Designing a minibinder against a putative pre-16S rRNA nuclease

The binder covers a surface where a loop and a short strand lie beside the helices of the target's C-terminal region. The target is a putative pre-16S rRNA nuclease from Myxococcia, possibly one domain of it. All structures here are modelled, so every effect on binding is a prediction, not a measurement.

Target sequence: MPRRVVAVDLGTRRMGVAVTDGLGLTAQPHATIERHGGQRDLDAIAAVVKQFDAERVVLGLPLDPEGRAGRAARSAEAFAERLRAVLTVPVEMIDESFSTVEATEVLLAADMSREKRKQVIDRVAAAIILQRWLAARPVLPESAP

Starting binder, 64 residues: DDDDDDDDDDDDEEDERKLEEYDRDLKELFRNNPEDYRYLQKEWPQLDPENRIIFYYLLKRRLA

Co-folded model of the target and the binder:
């Protein structure tokens, strides 16, 4: 069985969480976690990693609309470093540009009310981040590159 | 009538129609890998209802 991967969409007040299916083929939204800051946020992610026996965490890298790494990206990188210190599995970052726009499009297609969309959008953004990671995975290593 | 009709009956009918559509689209997504479809068909119903609907629309975008 492939080991699962956890993706996190790191917001200012909430974190969205998604997890791969048991075959590692699709991204499934899992939960929205309120942020409290400091160690509590790290522990919450560590608990999800333990729950799913995940082999890896994928954390979104929030670039600005022009593709530049600003304050949010630096803050996410600092969070990733703290997270690496408490986890035994790698933490990888992946570009999350337009993930919230895409998440909104998914939820509008699902005909969800604005109130329901607000409740779930962070975990949908995390699922989109995880889909991008799955699509970007290397194929089997070339034994003759 | 009012006891049952408020939310549950309407939601149940819509959910059943969506579940039939979801299963068809999941089967189509994995038409070349029927073993994968059979595994996901077992896992898919265990998601919370809102997460199942979201997952369906994420899959639907992959097919397009």
């Amino acid at each position: 069985m492939p080991r699962r991967v956890v993706a996190v969409d790191l917001g200012t007040r909430r974190m969205g969480v998604a997890v791969t299916d048991g075959l590692g083929l699709t991204a499934q939204p899992h939960a929205t976690i309120e942020r409290h800051g400091g160690q509590r946020d790290l522990d919450a992610i560590a608990a999800v990693v333990k729950q799913f026996d995940a082999e890896r965490v994928v954390l979104g890298l929030p670039l600005d609309p022009e593709g530049r790494a600003g304050r949010a990206a630096r803050s996410a990188e600092a969070f990733a470093e703290r997270l690496r210190a408490v986890l035994t599995v790698p933490v990888e970052m992946i570009d999350e540009s337009f993930s919230t726009v895409e998440a909104t499009e998914v939820l509008l297609a699902a005909d969800m009310s604005r109130e329901k969309r607000k409740q779930v959008i962070d975990r949908v953004a995390a699922a989109i981040i995880l889909q991008r990671w799955l699509a970007a995975r290397p194929v089997l290593p070339e034994s003759a590159p | 009538d009012d006891d049952d009709d408020d939310d549950d009956d309407d939601d149940d009918e819509e959910d059943e129609r969506k579940l039939e559509e979801y299963d068809r689209d999941l089967k189509e997504l994995f038409r070349n890998n029927p073993e994968d479809y059979r595994y996901l068909q077992k896992e898919w119903p265990q998601l919370d209802p809102e997460n199942r609907i979201i997952f369906y629309y994420l899959l639907k975008r992959r097919l397009a």

Each candidate makes several swaps in the incumbent, the best binder so far, and is compared with it. Unless the candidate takes over, its swaps are dropped. Swapped residues belong to the binder, and their partners to the target.

Candidate 1. K18A/E43D/N51T. K18 has no steady partner, E43 bonds to target R4, G22 and Q28, and N51 to target H30 and R123. The candidate ranks lower, with no reliable docked arrangement. Both interface swaps shorten a polar side chain, perhaps putting its partners out of reach.

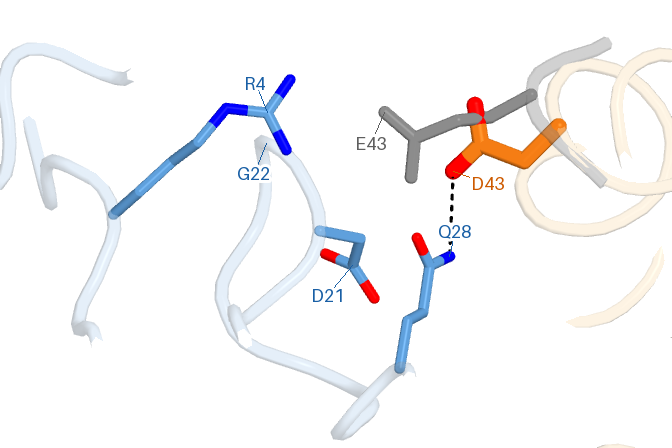
E43D beside target R4, D21, G22 and Q28, with the old side chain gray, the new one orange and target residues blue. In every panel, a dashed line is a polar contact in that particular model; the text counts only contacts that most of the models share.

Candidate 2. E16R/E20K/I54V. Neither glutamate holds a contact, while I54, in helix 4, sits among target P29, L107, M112, V120 and V124. This is a better predicted binder and becomes the incumbent. V54 touches only P29 and V124, R16 and K20 remain unpaired, and binder D15 gains a salt bridge to target K116. The smaller valine may seat the helix better, or the charge reversals may ease repulsion within the acidic binder.

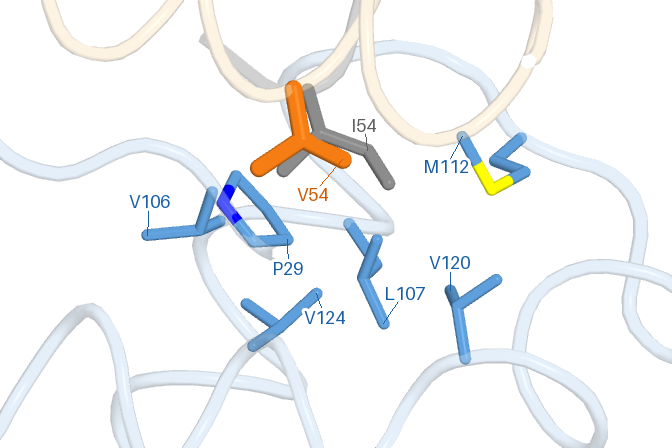
I54V among target P29, L107, M112, V120 and V124.

Candidate 3. D36M/I53L/R61I. D36 rests on target L23, I53 on M112, and R61 pairs with E102. The modelled interface deteriorates sharply, and the binder cannot be placed with confidence. Losing the arginine's salt bridge is one possible cause, though the three swaps are inseparable.

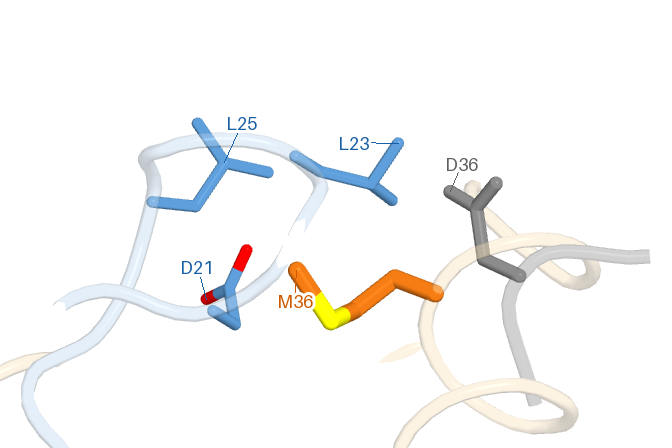
D36M near target D21, L23 and L25.

Candidate 4. F30L/Y39L/L58Y. F30 touches target L25, Y39 covers M1, G22 and L23, and L58 meets V106 and Q131. It ranks far lower, without a dependable binding mode. Tyrosine may be too bulky at 58, and two aromatic contacts with the target loop are altered too.

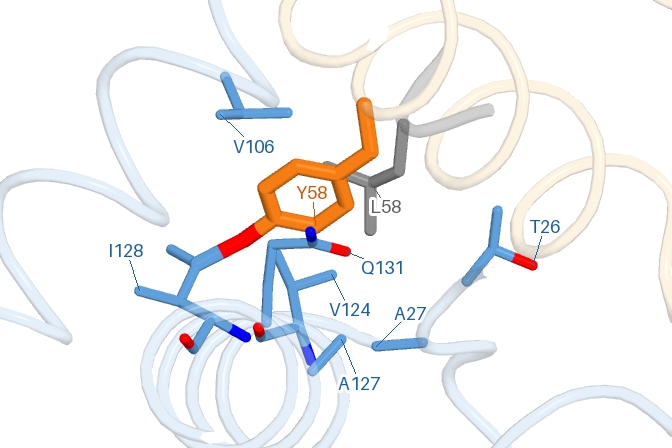
L58Y near target V106, A127, I128 and Q131.

Candidate 5. K18R/Y57M/L58T. K18 hydrogen-bonds to the backbone of target D111, Y57 lies over V106, A109 and A110, and L58 contacts V106 and Q131. The result is a much poorer predicted binder whose placement is uncertain. Threonine is short, polar and less suited to a helix, so it may replace leucine badly.

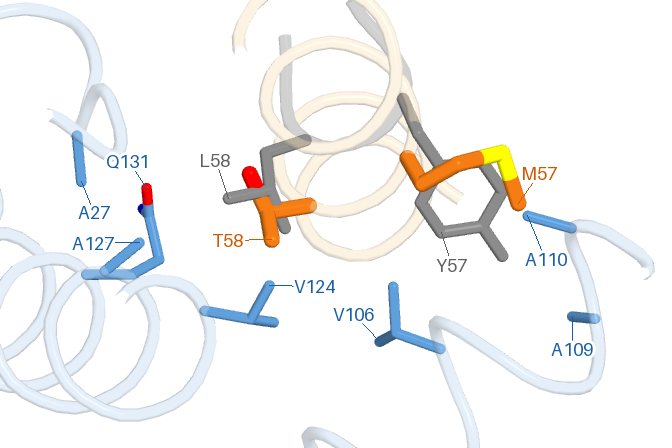
L58T and Y57M near target V106, A109, A110 and Q131.

Candidate 6. E14R/L47M/N51D. E14 sits close to the like-charged target D111, L47 grazes Q28, and N51 hydrogen-bonds to H30 and R123. The modelled interface improves, and these swaps carry forward. R14 now forms a salt bridge with D111, M47 rests against Q28, and D51 pairs with R123 while still touching P29. Matching the target's charges at two sites is the likely benefit.

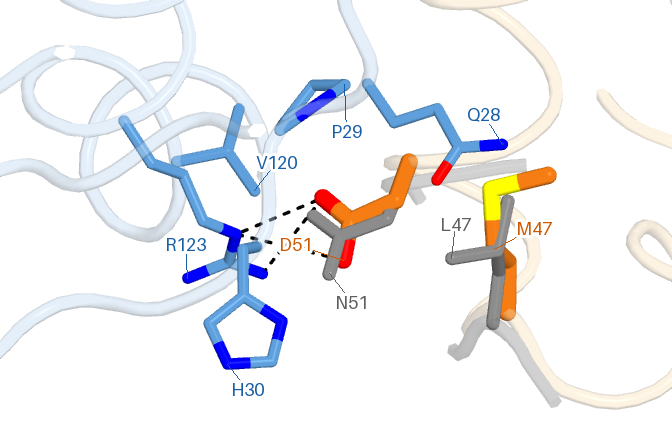
N51D and L47M beside target Q28, P29, H30 and R123.

Candidate 7. D11T/R14Q/L58M. D11 hydrogen-bonds to target S113, R14 pairs with D111, and L58 lies against Q131. Together the swaps are expected to hurt. M58 extends to target A127 and I128, but T11 only brushes K116 and Q14 has no lasting partner. The lost polar contacts probably outweigh the added packing.

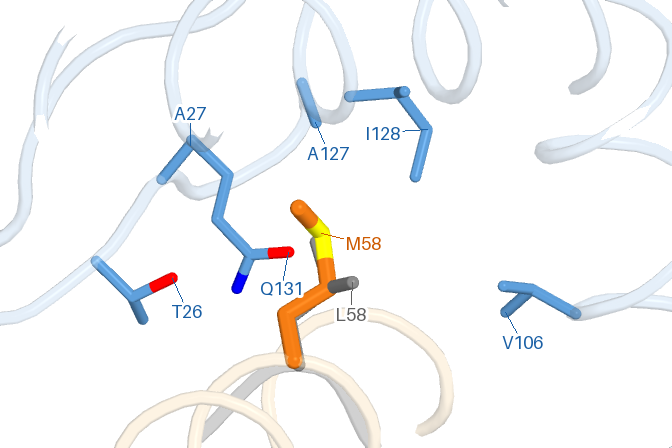
L58M beside target A127, I128 and Q131.

Candidate 8. K18M/E50L/R62M. K18 touches target A110, E50 lies along M112 and V120 and pairs with K116, and R62 bonds to the L25 backbone. This one ranks lower. L50 keeps the packing without the salt bridge, M62 shifts to target T26 and Q131, and M18 hardly reaches A110. Binder D12 also loses K116. Nonpolar side chains apparently cannot replace these polar interactions.

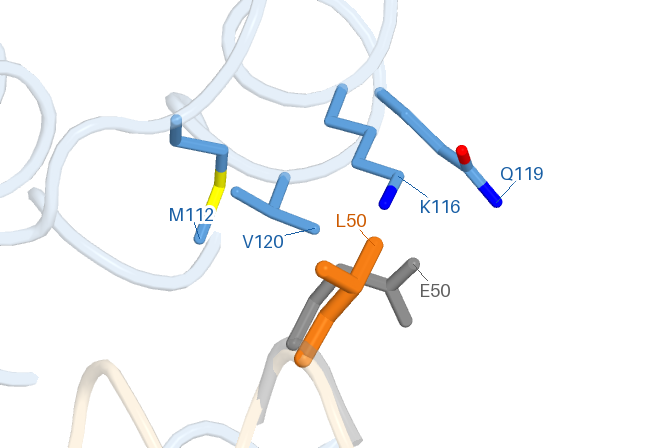
E50L beside target M112, K116 and V120.

Candidate 9. D11Y/E50L/D51R. The three acids engage target S113, K116 and R123, respectively. The modelled interface deteriorates badly, leaving no trustworthy arrangement. Removing acids from a basic patch, and placing arginine opposite R123, probably turns attraction into repulsion.

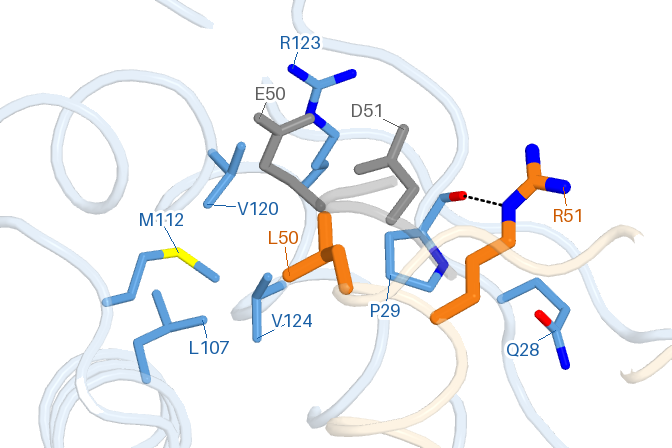
E50L and D51R near target P29, M112, V120 and R123.

Candidate 10. D11Q/Y39E/Y57L. D11 bonds to target S113, Y39 covers G22 and L23, and Y57 covers V106 and A109. Predicted binding is about level, so the incumbent stays. Q11 bonds to the target D111 backbone, E39 touches M1 and L23, and L57 meets A110. Each finds substitute contacts, suggesting that neither tyrosine is essential, although gains and losses could cancel.

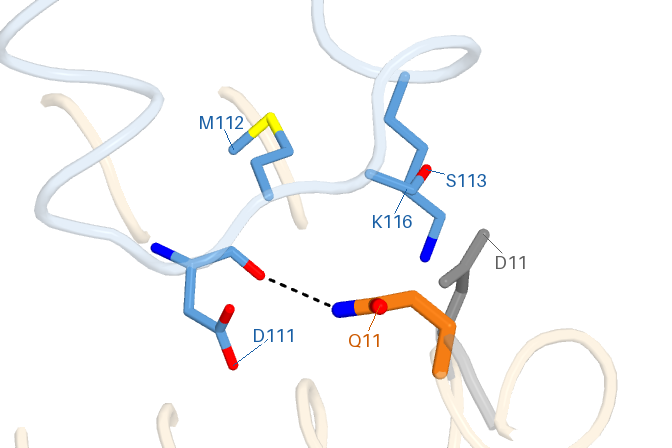
D11Q beside target D111, S113 and K116.

Candidate 11. D15N/E43V/V54E. D15 pairs with target K116, E43 bonds to R4, G22 and Q28, and V54 sits against P29 and V124. The candidate ranks far lower and has no convincing docked position. It removes two salt-bridging acids and pushes a charge into a nonpolar site, and any of these could be costly.

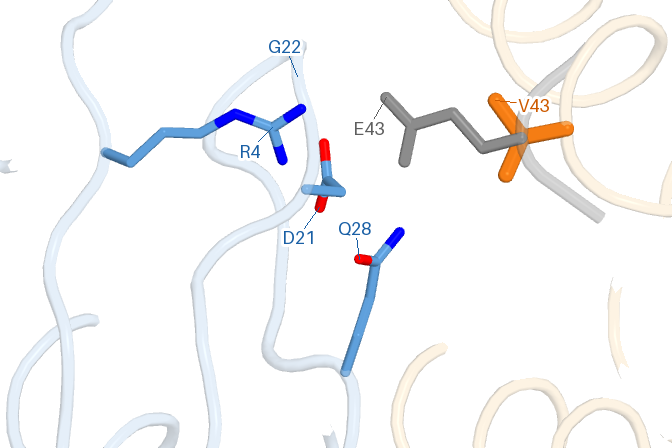
E43V, overlaid on the incumbent's pose, with target R4, D21, G22 and Q28.

Candidate 12. D12E/Y22L/F55L. D12 pairs with target K116, Y22 skims A109 and A110, and F55 spans D21, T26 and Q28. This is a poorer predicted binder. E12 and L22 hold no steady contacts, and L55 no longer reaches D21. Keeping the charge at 12 does not keep the salt bridge, so side-chain length may matter.

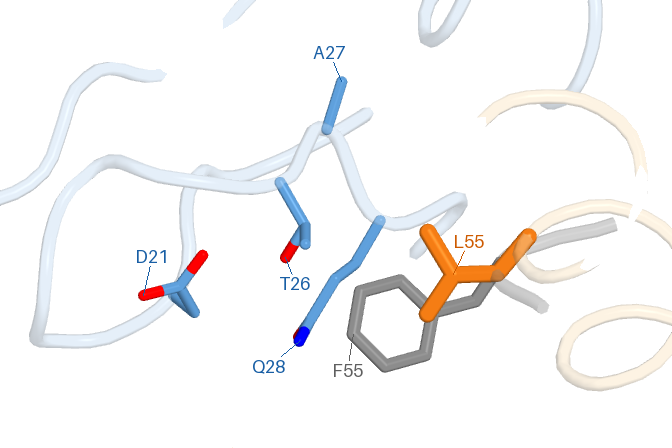
F55L beside target D21, T26 and Q28.

Candidate 13. N33R/D36I/W44G. D36, in helix 3, touches target L23, while N33 and W44 have no steady partners. The swaps are expected to help, and the candidate takes over. I36 stays on L23, and R33 and G44 remain unengaged. Binder Y39 gains a hydrogen bond to the target G22 backbone, and R62 reaches L134. Isoleucine plausibly suits a leucine neighbor better than aspartate does, but the contacts leave the other swaps' roles unexplained.

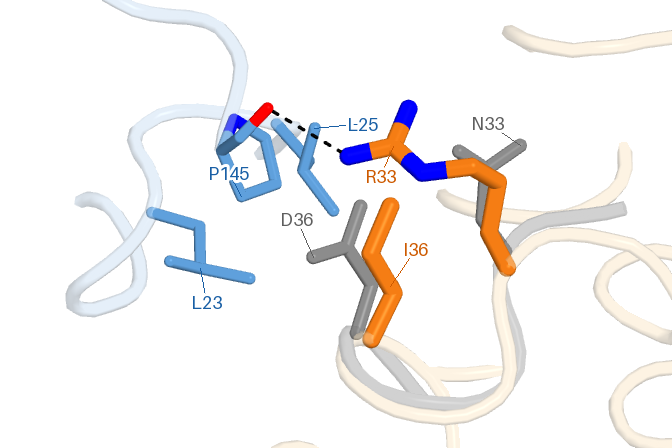
D36I and N33R with target L23, L25 and P145.

Candidate 14. R33N/M47L/V54I. All three restore starting residues: R33 is unpaired, M47 touches target Q28, and V54 meets P29 and V124. It ranks much lower. N33 is also unpaired, L47 still touches Q28, and I54 adds L107 and M112. The contacts do not explain so large a drop, though crowding by isoleucine would fit candidate 2 as well.

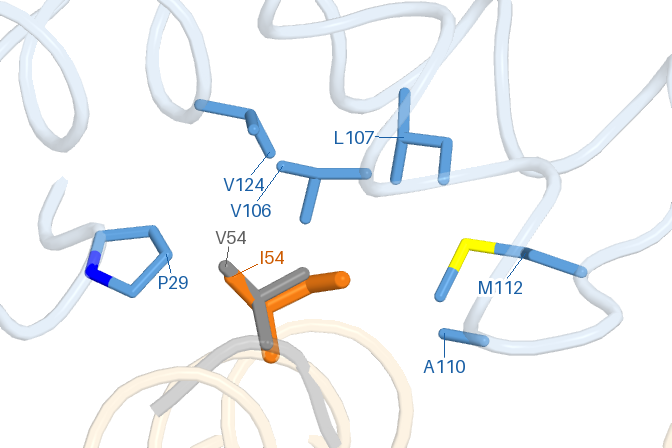
V54I among target P29, L107, M112 and V124.

Candidate 15. E50Q/Y57P/R62K. E50 pairs with target K116, Y57 covers V106 and A109, and R62 holds the L25 backbone and touches L134. The modelled interface deteriorates markedly. Q50 trades the salt bridge for a hydrogen bond to target Q119, P57 makes only faint contact, and K62 moves to Q131. Proline probably distorts helix 4, which could explain why binder V54 loses target P29.

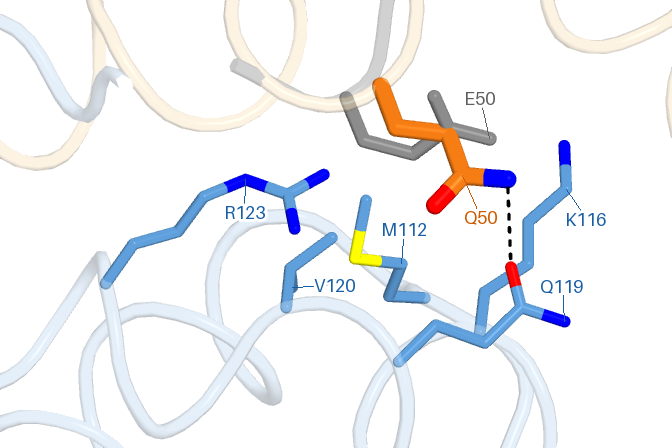
E50Q beside target K116, Q119 and V120.

Candidate 16. M47K/D51E/F55Y. M47 touches target Q28, D51 contacts P29 and R123, and F55 spans D21, T26 and Q28. This is a far poorer predicted binder. K47 disengages, Y55 loses D21, and E51 keeps the R123 salt bridge but leaves P29 for V120. Binder D11, D12 and D15 lose their bonds to target S113 and K116, suggesting that the larger side chains shift the whole binder.

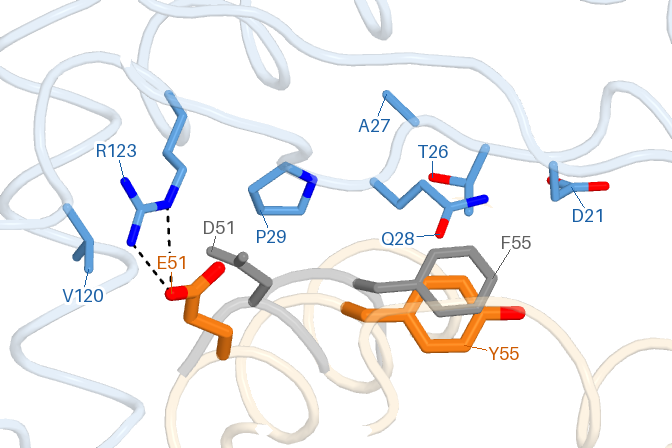
F55Y and D51E near target T26, Q28, P29 and R123.

The overall best is candidate 13, which ranks far above the start and has a confidently predicted interface. It combines the swaps of candidates 2, 6 and 13.

Final binder: DDDDDDDDDDDDERDRRKLKEYDRDLKELFRNRPEIYRYLQKEGPQMDPEDRIVFYYLLKRRLA

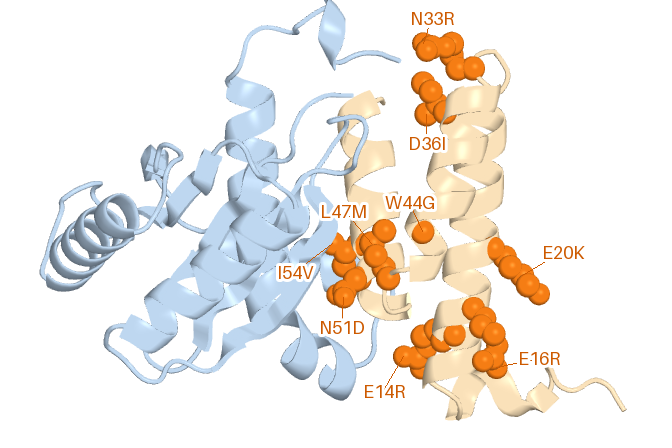
The final complex, with the target pale blue, the binder pale orange and side chains that differ from the start as orange spheres.

No swap is tested alone, so these preferences are inferences. The predictions favor a closely fitted helix 4, with a small nonpolar V54 against target P29 and V124, aromatic F55 over T26 and Q28, and L58 against A127 and Q131. Around this core they favor complementary charges: binder D12, D15 and E50 for target K116, D51 for R123, R14 for D111, and R61 for E102. Along the target's loop and strand, they favor nonpolar I36 and M47 on L23 and Q28, with long polar E43 and R62 bonding to Q28 and the L25 backbone. Positions 11, 39 and 57 appear more tolerant.

The predictions disfavor removing the acids that face K116 and R123, enlarging the side chains at 51, 54 and 55, burying a charge at 54, and putting proline in helix 4.